# Designing an antibody against a YchJ-like domain

Our target is a bacterial YchJ-like middle NTF2-like domain-containing protein.

Target sequence: MKISVNSLCPCGSLKKYKKCCKLFHDNIKKPSNALELMKSRFSAYAFEQSEYIIKTTHKDNPDFSTNISVWREEIEMFSKNTNFEKLEILNFEESEFEAFVTFKATLFQNNNDISFIEKSKFKKLDDIWLYVTGEFYDKDEKLLN

Starting antibody, with heavy (HC) and light (LC) chains each numbered sequentially: VH: QVQLQESGPGLVKPSETLSLTCTVSGFPIFRQRWHWVRQAPGKGLEWLGVILNGVITSYNTPFTSRLTISVDTSKNQFSLKLSSVTAADTAVYYCARIGYRPFDHWGQGTLVTVSS VL: EIVLTQSPDFQSVTPKEKVTITCRASQSVDDDLHWYQQKPDQSPKLLIKHATELQSGIPSRFSGSGSGTDFTLTINSLEAEDAATYYCQQIYDRVYTFGQGTKLEIK

The two are predicted to dock like this:
Amino acid sequence: MKISVNSLCPCGSLKKYKKCCKLFHDNIKKPSNALELMKSRFSAYAFEQSEYIIKTTHKDNPDFSTNISVWREEIEMFSKNTNFEKLEILNFEESEFEAFVTFKATLFQNNNDISFIEKSKFKKLDDIWLYVTGEFYDKDEKLLN
Amino acid sequence: QVQLQESGPGLVKPSETLSLTCTVSGFPIFRQRWHWVRQAPGKGLEWLGVILNGVITSYNTPFTSRLTISVDTSKNQFSLKLSSVTAADTAVYYCARIGYRPFDHWGQGTLVTVSS
Amino acid sequence: EIVLTQSPDFQSVTPKEKVTITCRASQSVDDDLHWYQQKPDQSPKLLIKHATELQSGIPSRFSGSGSGTDFTLTINSLEAEDAATYYCQQIYDRVYTFGQGTKLEIK
């Protein structure tokens, strides 16, 4: 996948990637809240920023792995095979150490629509927000349960 | 609560293709790791393969030429096809989600008998 | 390819006794080793994840230890309901190899 820093940021800000989420991916800024973290992770998947995904994942996440090389390959393959078309924020709830972001992601894999709604849980550890897990809903906001 | 349910024919003729489907509820099929495991009568568990994030497949070496795992995202299902079956492929087939933390979700298993 | 070898293959056991099952990997799998219990005509059930972490809802008489290549599942005070076949599984290289199984029978 060719990555252009002049492309619009996938997070939906309408800014160029280089002036938006690239700042987080290059460690120039850190997310100030779980919403910024979630948006920056969506962009990281879209731009194959696997190290950013790994470093922002909480150890209690189901995909957390000490086998970093395998985990990186898995993230890269997902990113390369997925079109990240749109991110819509539906709700944001934050307390001092825990947060929830509900969003709709419009994604495609080889013309297959794999879009979903997720209520994501985040925790703050040592002043850093980390993604923990999510509850998933179909495109019509029914809980996948 | 994630639930997995296997379905498909219980009898398959030798040399034909064994085809099974796992229907998943409570979690999107394009996330995480979805496995097929089988157990021949009186034998141990044999891992067959996995599909990861809807696109990445990995198969146990003896099966690489005969096994295909695929997804149907519209039905939240993943499937197994095992070609050129013999009596040695008679087994209980399980679908499962086996991850690093903290998952234990297996289907109930379905017996497939390969017989003339 | 990672091969997991369990010992023993079979053991006849008495209730209340301590039972130990071992699993040896042909190369290091760090702590990416799970233990499963399977009763007749049932799907496998996760007991121990990542070598030492007891799965939610599993009785505390079960414990796991080890890392690298040598792993142990222990049942500290065996109950009759623990008669089953036990499997180790590695997930380190994403090929997901199982051990051959250890069958425990009562008496």

Every structure here is predicted, and every verdict on binding is computed from those structures rather than measured.

## The central loops

We begin by swapping HC arginine 33 to leucine, valine 55 to isoleucine, glycine 99 to aspartate and arginine 101 to lysine. With these included, the variant is predicted to fall far behind our template, the starting antibody. HC Arg33 forms salt bridges with target Asp63 and Glu74, which leucine cannot do. That may matter, but the variant yields no reliable structure to check.

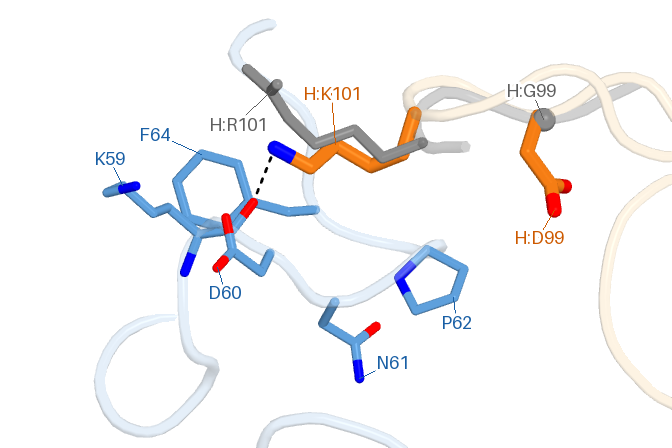
HC arginine 101 to lysine and glycine 99 to aspartate, old side chains gray and new orange, with target Lys59, Asp60 and Pro62 in blue. Only one of the repeated predictions is pictured each time, with dashes for its possible hydrogen bonds; the text counts only contacts that most of the models share.

If we swap HC phenylalanine 27 to arginine, HC phenylalanine 103 to lysine and LC tyrosine 92 to glutamine, the template is predicted to bind far better than the variant. These rings rest against target Phe136, Pro62 and Asn67, respectively. Flexible polar replacements may sacrifice that packing, though their placement is uncertain.

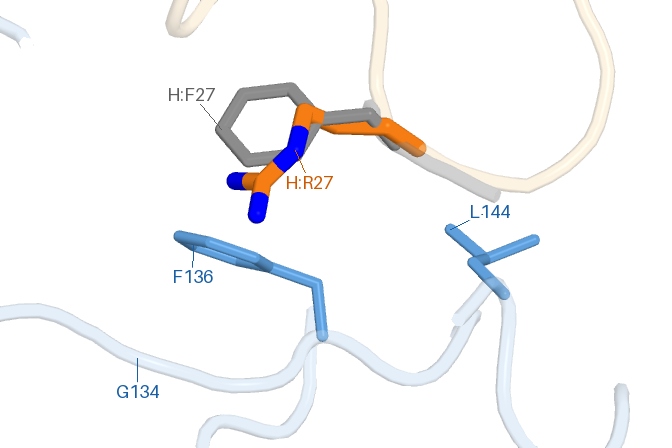
HC phenylalanine 27 to arginine, with target Phe136 and Leu144.

## The hydrophobic patch and the helix

For HC phenylalanine 30 to threonine with isoleucine 56 to valine, the predicted summary is a neutral change. HC Thr30 keeps target Ile114 but loses Phe116, while HC Val56 still meets Glu74 and Met77 on the target's helix. The template stays.

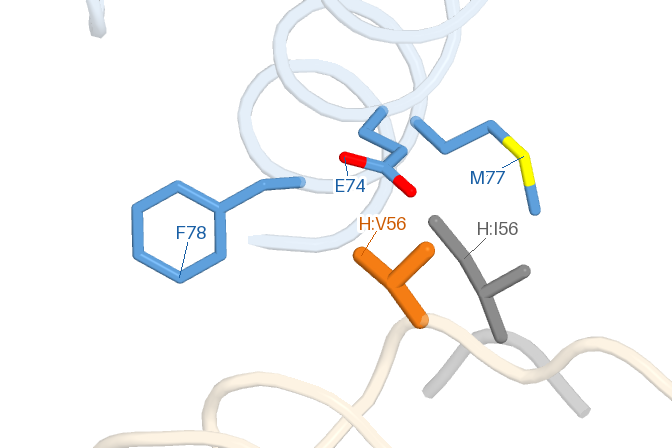
HC isoleucine 56 to valine, with target Glu74, Met77 and Phe78.

Swapping HC phenylalanine 30 to methionine and LC arginine 94 to aspartate produces much looser predicted binding than the template's. The original residues cover target Ile114, Phe116 and Val70. Aspartate may be unwelcome beside the target's acidic helix, but we have no dependable model of it.

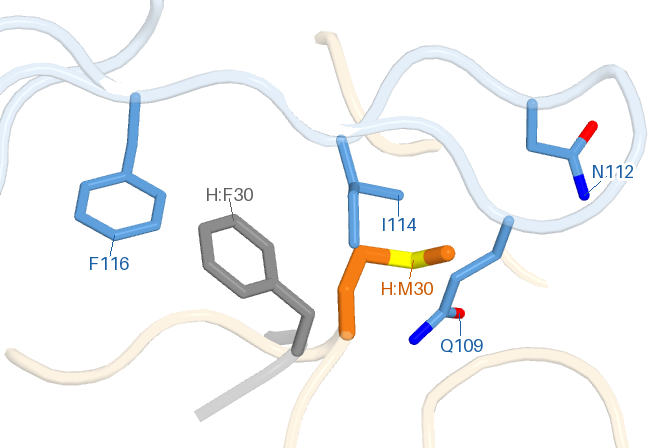
HC phenylalanine 30 to methionine, with target Ile114 and Phe116.

## Around target Asp63 and Phe136

As long as HC asparagine 53 to glycine and glycine 54 to arginine are both included, the binder is expected to track the template closely. HC Asn53's contacts with target Phe78 and Gln109 disappear. The antibody docks differently, and HC Arg54 gains a salt bridge to target Glu74 and a backbone hydrogen bond with Asp63, perhaps compensating. We keep neither swap.

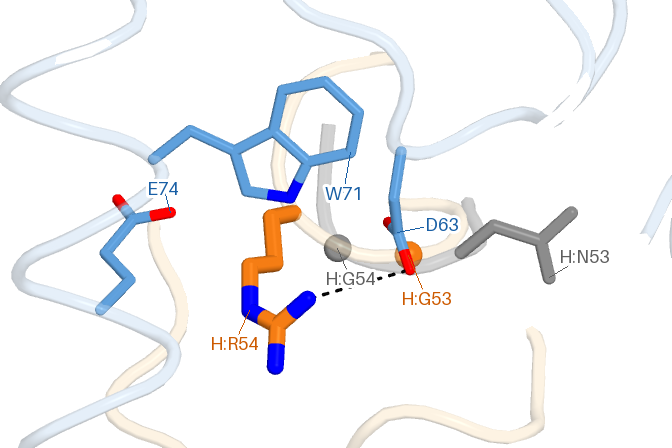
HC asparagine 53 to glycine and glycine 54 to arginine, with target Asp63 and Glu74, the old binder overlaid on the new pose.

If we swap HC phenylalanine 27 to tyrosine and phenylalanine 103 to tryptophan, the template is matched in predicted binding, and stays. The new rings touch target Phe136 and Pro62, just like the old ones.

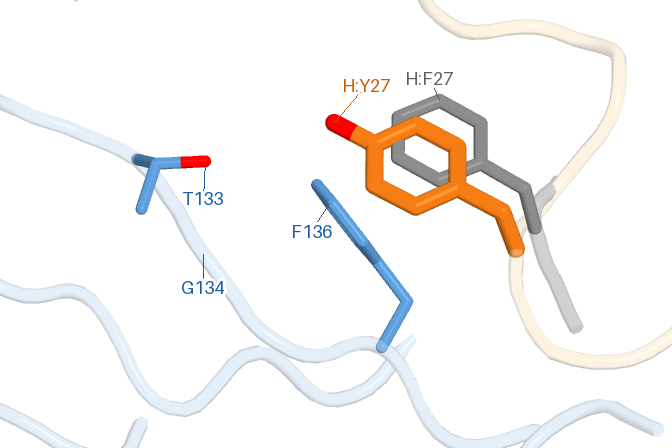
HC phenylalanine 27 to tyrosine, with target Thr133 and Phe136.

For HC asparagine 53 to arginine with LC aspartate 32 to serine, the prediction is a large improvement. HC Arg53 keeps the packing against target Phe78 and the backbone hydrogen bond with Gln109, and adds a salt bridge to Asp63. LC position 32 only grazes target Thr66 either way. The charge pair is a plausible cause, although removing an acid may also help. This becomes our template.

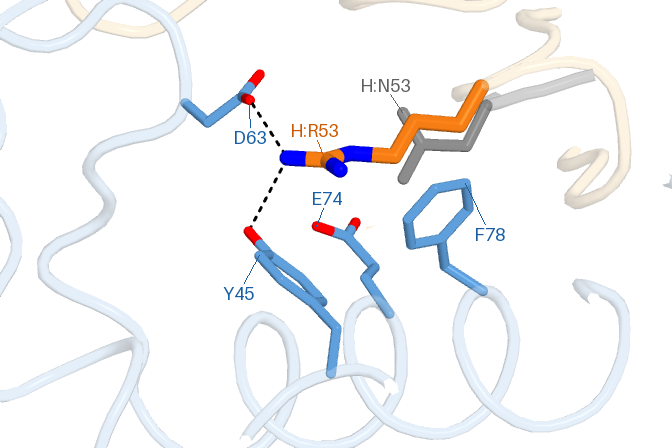
HC asparagine 53 to arginine, with target Tyr45, Asp63 and Phe78.

## The helix and its neighboring loop

Swapping HC isoleucine 56 to valine, HC phenylalanine 103 to serine and LC aspartate 30 to asparagine produces tighter predicted binding than the template's. HC Val56 draws back from the target's helix, LC Asn30 gives up a hydrogen bond to target Thr66, and HC position 103 has no lasting partner in either design. Elsewhere, HC Arg33 gains a hydrogen bond to target Asp63's backbone. The contacts don't clearly explain the gain, but all three swaps carry forward.

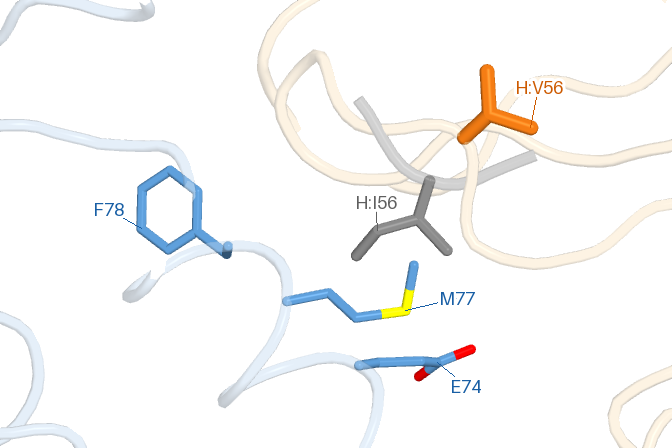
HC isoleucine 56 to valine, with target Glu74, Met77 and Phe78.

With HC arginine 33 to histidine, arginine 53 to tryptophan and arginine 101 to tryptophan included, the binder is predicted to underperform the template badly. Salt bridges to target Glu74, Asp63 and Asp60 all vanish. HC Trp53 lies against two of those acids without balancing their charge, which suggests that bulk cannot replace positive charge here.

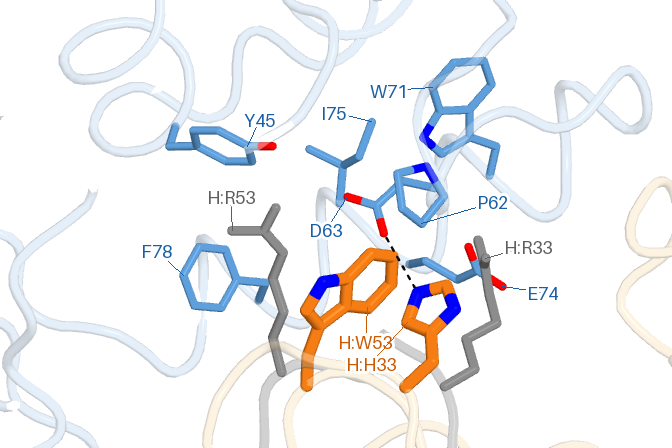
HC arginine 53 to tryptophan and arginine 33 to histidine, with target Asp63 and Glu74.

If we swap HC proline 28 to leucine and serine 58 to phenylalanine, plus LC serine 32 to phenylalanine and arginine 94 to lysine, the template is outperformed in predicted binding. HC position 58, previously unengaged, now covers target Glu73, Glu74 and Met77. LC Phe32 trades a hydrogen bond with target Thr66 for packing against Ser65 and Thr66.

Meanwhile, HC Leu28 keeps target Leu144 but loses Phe136, and LC Lys94 preserves the salt bridge to target Glu73. The added aromatic surface may explain the gain, though no swap is isolated. All four enter the template.

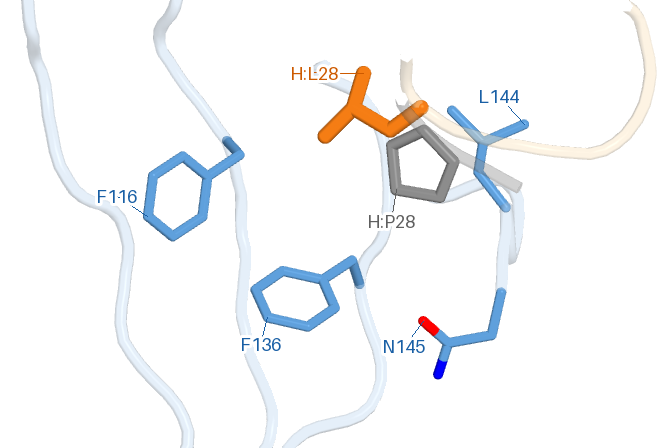
HC proline 28 to leucine, with target Phe136 and Leu144.

## Across the heavy-chain loops

For HC phenylalanine 30 to threonine, glycine 99 to tyrosine and tyrosine 100 to histidine, the predicted summary is a large setback. HC Thr30 retains target Ile114, and HC Tyr99 reaches target Pro62. HC Tyr100 lies across target Asp63, Phe64 and Ser65, whereas histidine packs only against Ser65 and hydrogen-bonds to Phe64's backbone. New contacts alone evidently guarantee nothing.

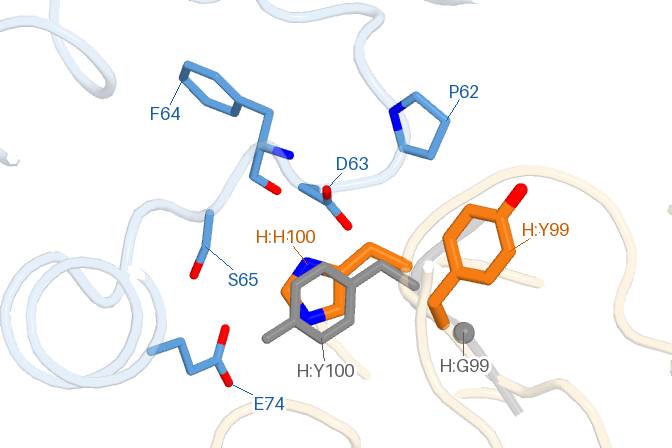
HC tyrosine 100 to histidine and glycine 99 to tyrosine, with target Pro62 through Ser65.

Swapping HC phenylalanine 30 to threonine, HC arginine 53 to tyrosine and LC lysine 94 to arginine produces far looser predicted binding than the template's. No trustworthy structure emerges. Earlier templates tolerate LC Arg94, so a likelier suspect is losing HC Arg53, which now hydrogen-bonds to target Tyr45.

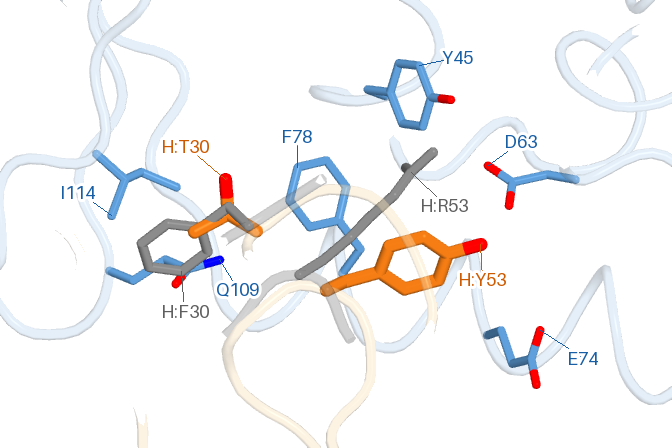
HC arginine 53 to tyrosine and phenylalanine 30 to threonine, with target Tyr45, Phe78 and Ile114.

As long as it carries HC phenylalanine 27 to aspartate, arginine 31 to aspartate and phenylalanine 58 to tyrosine, plus LC tyrosine 92 to serine, the binder is expected to trail the template by far. HC Asp31 sits near target Asp63, where like charges probably repel. Packing thins too: HC Asp27 loses target Asn145, HC Tyr58 loses target Glu73 and Met77, and LC Ser92 keeps only a backbone hydrogen bond with target Asn67.

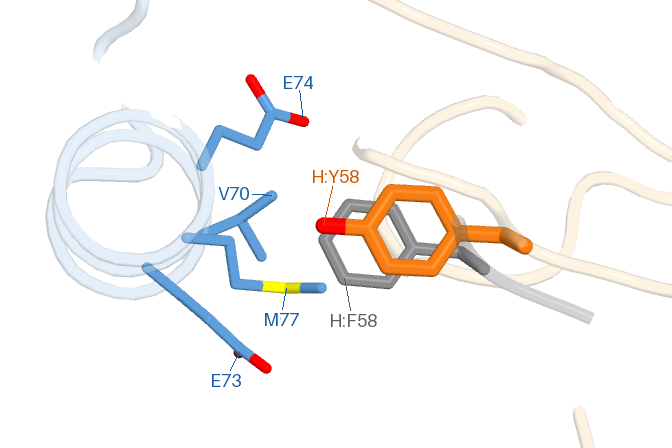
HC phenylalanine 58 to tyrosine, with target Glu73, Glu74 and Met77.

## Target Ile114 and the Pro62 loop

If HC phenylalanine 30 to threonine and LC glutamine 55 to glutamate go ahead, the template remains the better predicted binder. HC position 30 touches target Ile114 either way, and LC position 55 has no steady partner, so the contacts leave this loss unexplained.

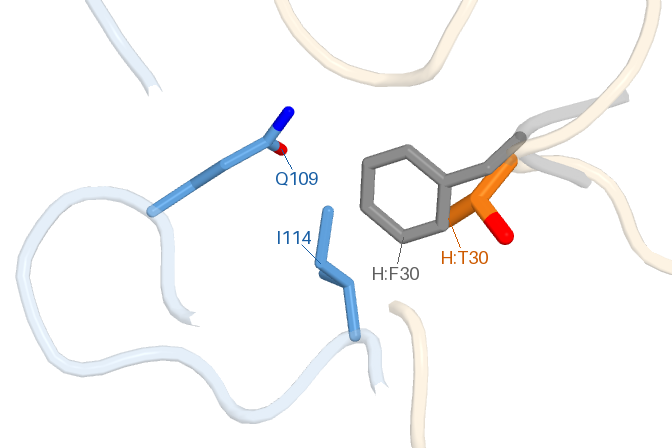
HC phenylalanine 30 to threonine, with target Gln109 and Ile114.

For HC phenylalanine 30 to threonine with tyrosine 100 to histidine, the prediction is a large setback. HC Thr30 still meets target Ile114, but histidine merely brushes the target loop that tyrosine covers. The previous variant shares the threonine and suffers less, which points toward HC position 100.

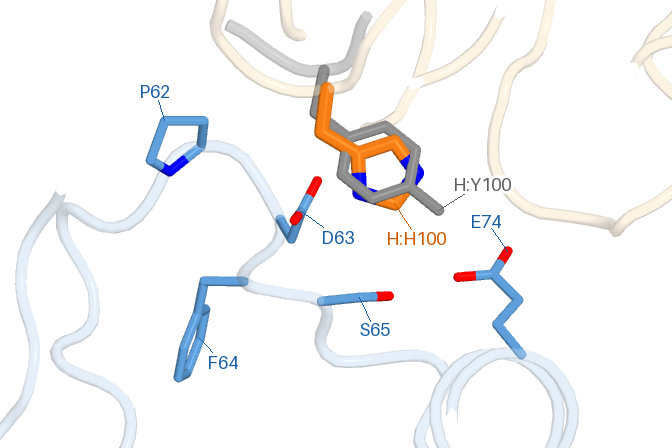
HC tyrosine 100 to histidine, with target Pro62 through Ser65.

Swapping HC valine 55 to isoleucine, valine 56 to isoleucine, threonine 57 to lysine and tyrosine 100 to proline produces much looser predicted binding than the template's. The isoleucines lose target Phe78 and Glu74, respectively, and the lysine finds no stable partner. Proline abandons target Asp63 through Ser65, again suggesting that tyrosine's coverage matters.

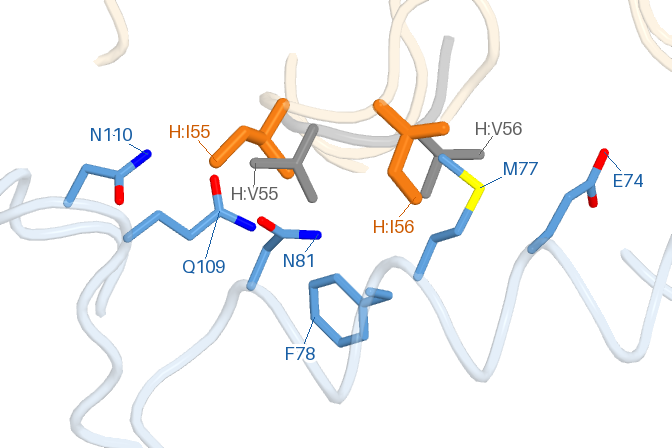
HC valine 55 to isoleucine and valine 56 to isoleucine, with target Met77, Phe78 and Asn81.

With HC glycine 99 to tyrosine and LC glutamate 53 to threonine included, the binder is predicted to fall far short of the template. LC position 53 makes no lasting contact either way. HC Tyr99 gains target Pro62, but HC Tyr100 loses target Phe64, HC Arg53 loses target Tyr45, and LC Phe32 loses target Thr66. The added bulk may unsettle the surrounding fit.

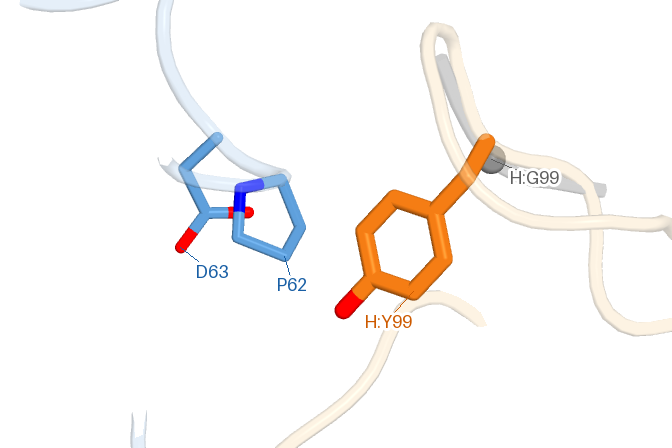
HC glycine 99 to tyrosine, with target Pro62 and Asp63.

## The whole interface

Our best design is the template that introduces HC Phe58, and it is predicted to bind far better than the start. It carries HC Leu28, Arg53, Val56, Phe58 and Ser103, with LC Asn30, Phe32 and Lys94.

Its sequence: VH: QVQLQESGPGLVKPSETLSLTCTVSGFLIFRQRWHWVRQAPGKGLEWLGVILRGVVTFYNTPFTSRLTISVDTSKNQFSLKLSSVTAADTAVYYCARIGYRPSDHWGQGTLVTVSS VL: EIVLTQSPDFQSVTPKEKVTITCRASQSVNDFLHWYQQKPDQSPKLLIKHATELQSGIPSRFSGSGSGTDFTLTINSLEAEDAATYYCQQIYDKVYTFGQGTKLEIK

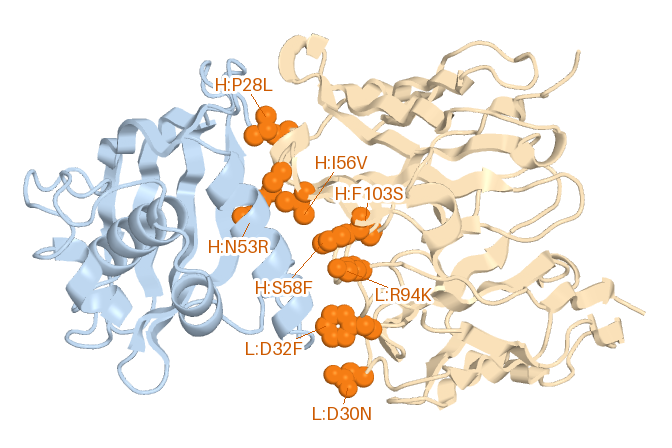
The final complex, target pale blue and binder pale orange, with side chains changed from the start as orange spheres.

So what does this target want? The predictions favor positive charge facing its acids: HC Arg33 at target Asp63 and Glu74, and lysine or arginine at LC position 94 beside target Glu73. They also favor HC Arg53, reaching target Tyr45, Phe78 and Gln109.

Around those charges, they favor rings and compact hydrophobic groups. HC Phe58, Val55 and Val56 cover the target's helix, while HC Tyr100, LC Phe32 and LC Tyr92 line its loop from Asp63 to Asn67. HC Leu28, Phe30 and Arg31 meet target Leu144, Ile114 and Phe136.

Because the swaps come in groups, individual lessons remain inferences. Still, the predictions argue against placing acids near the target's own, removing HC Arg33 or Arg53, shrinking HC Tyr100, or replacing HC Gly99 with something bulky or acidic.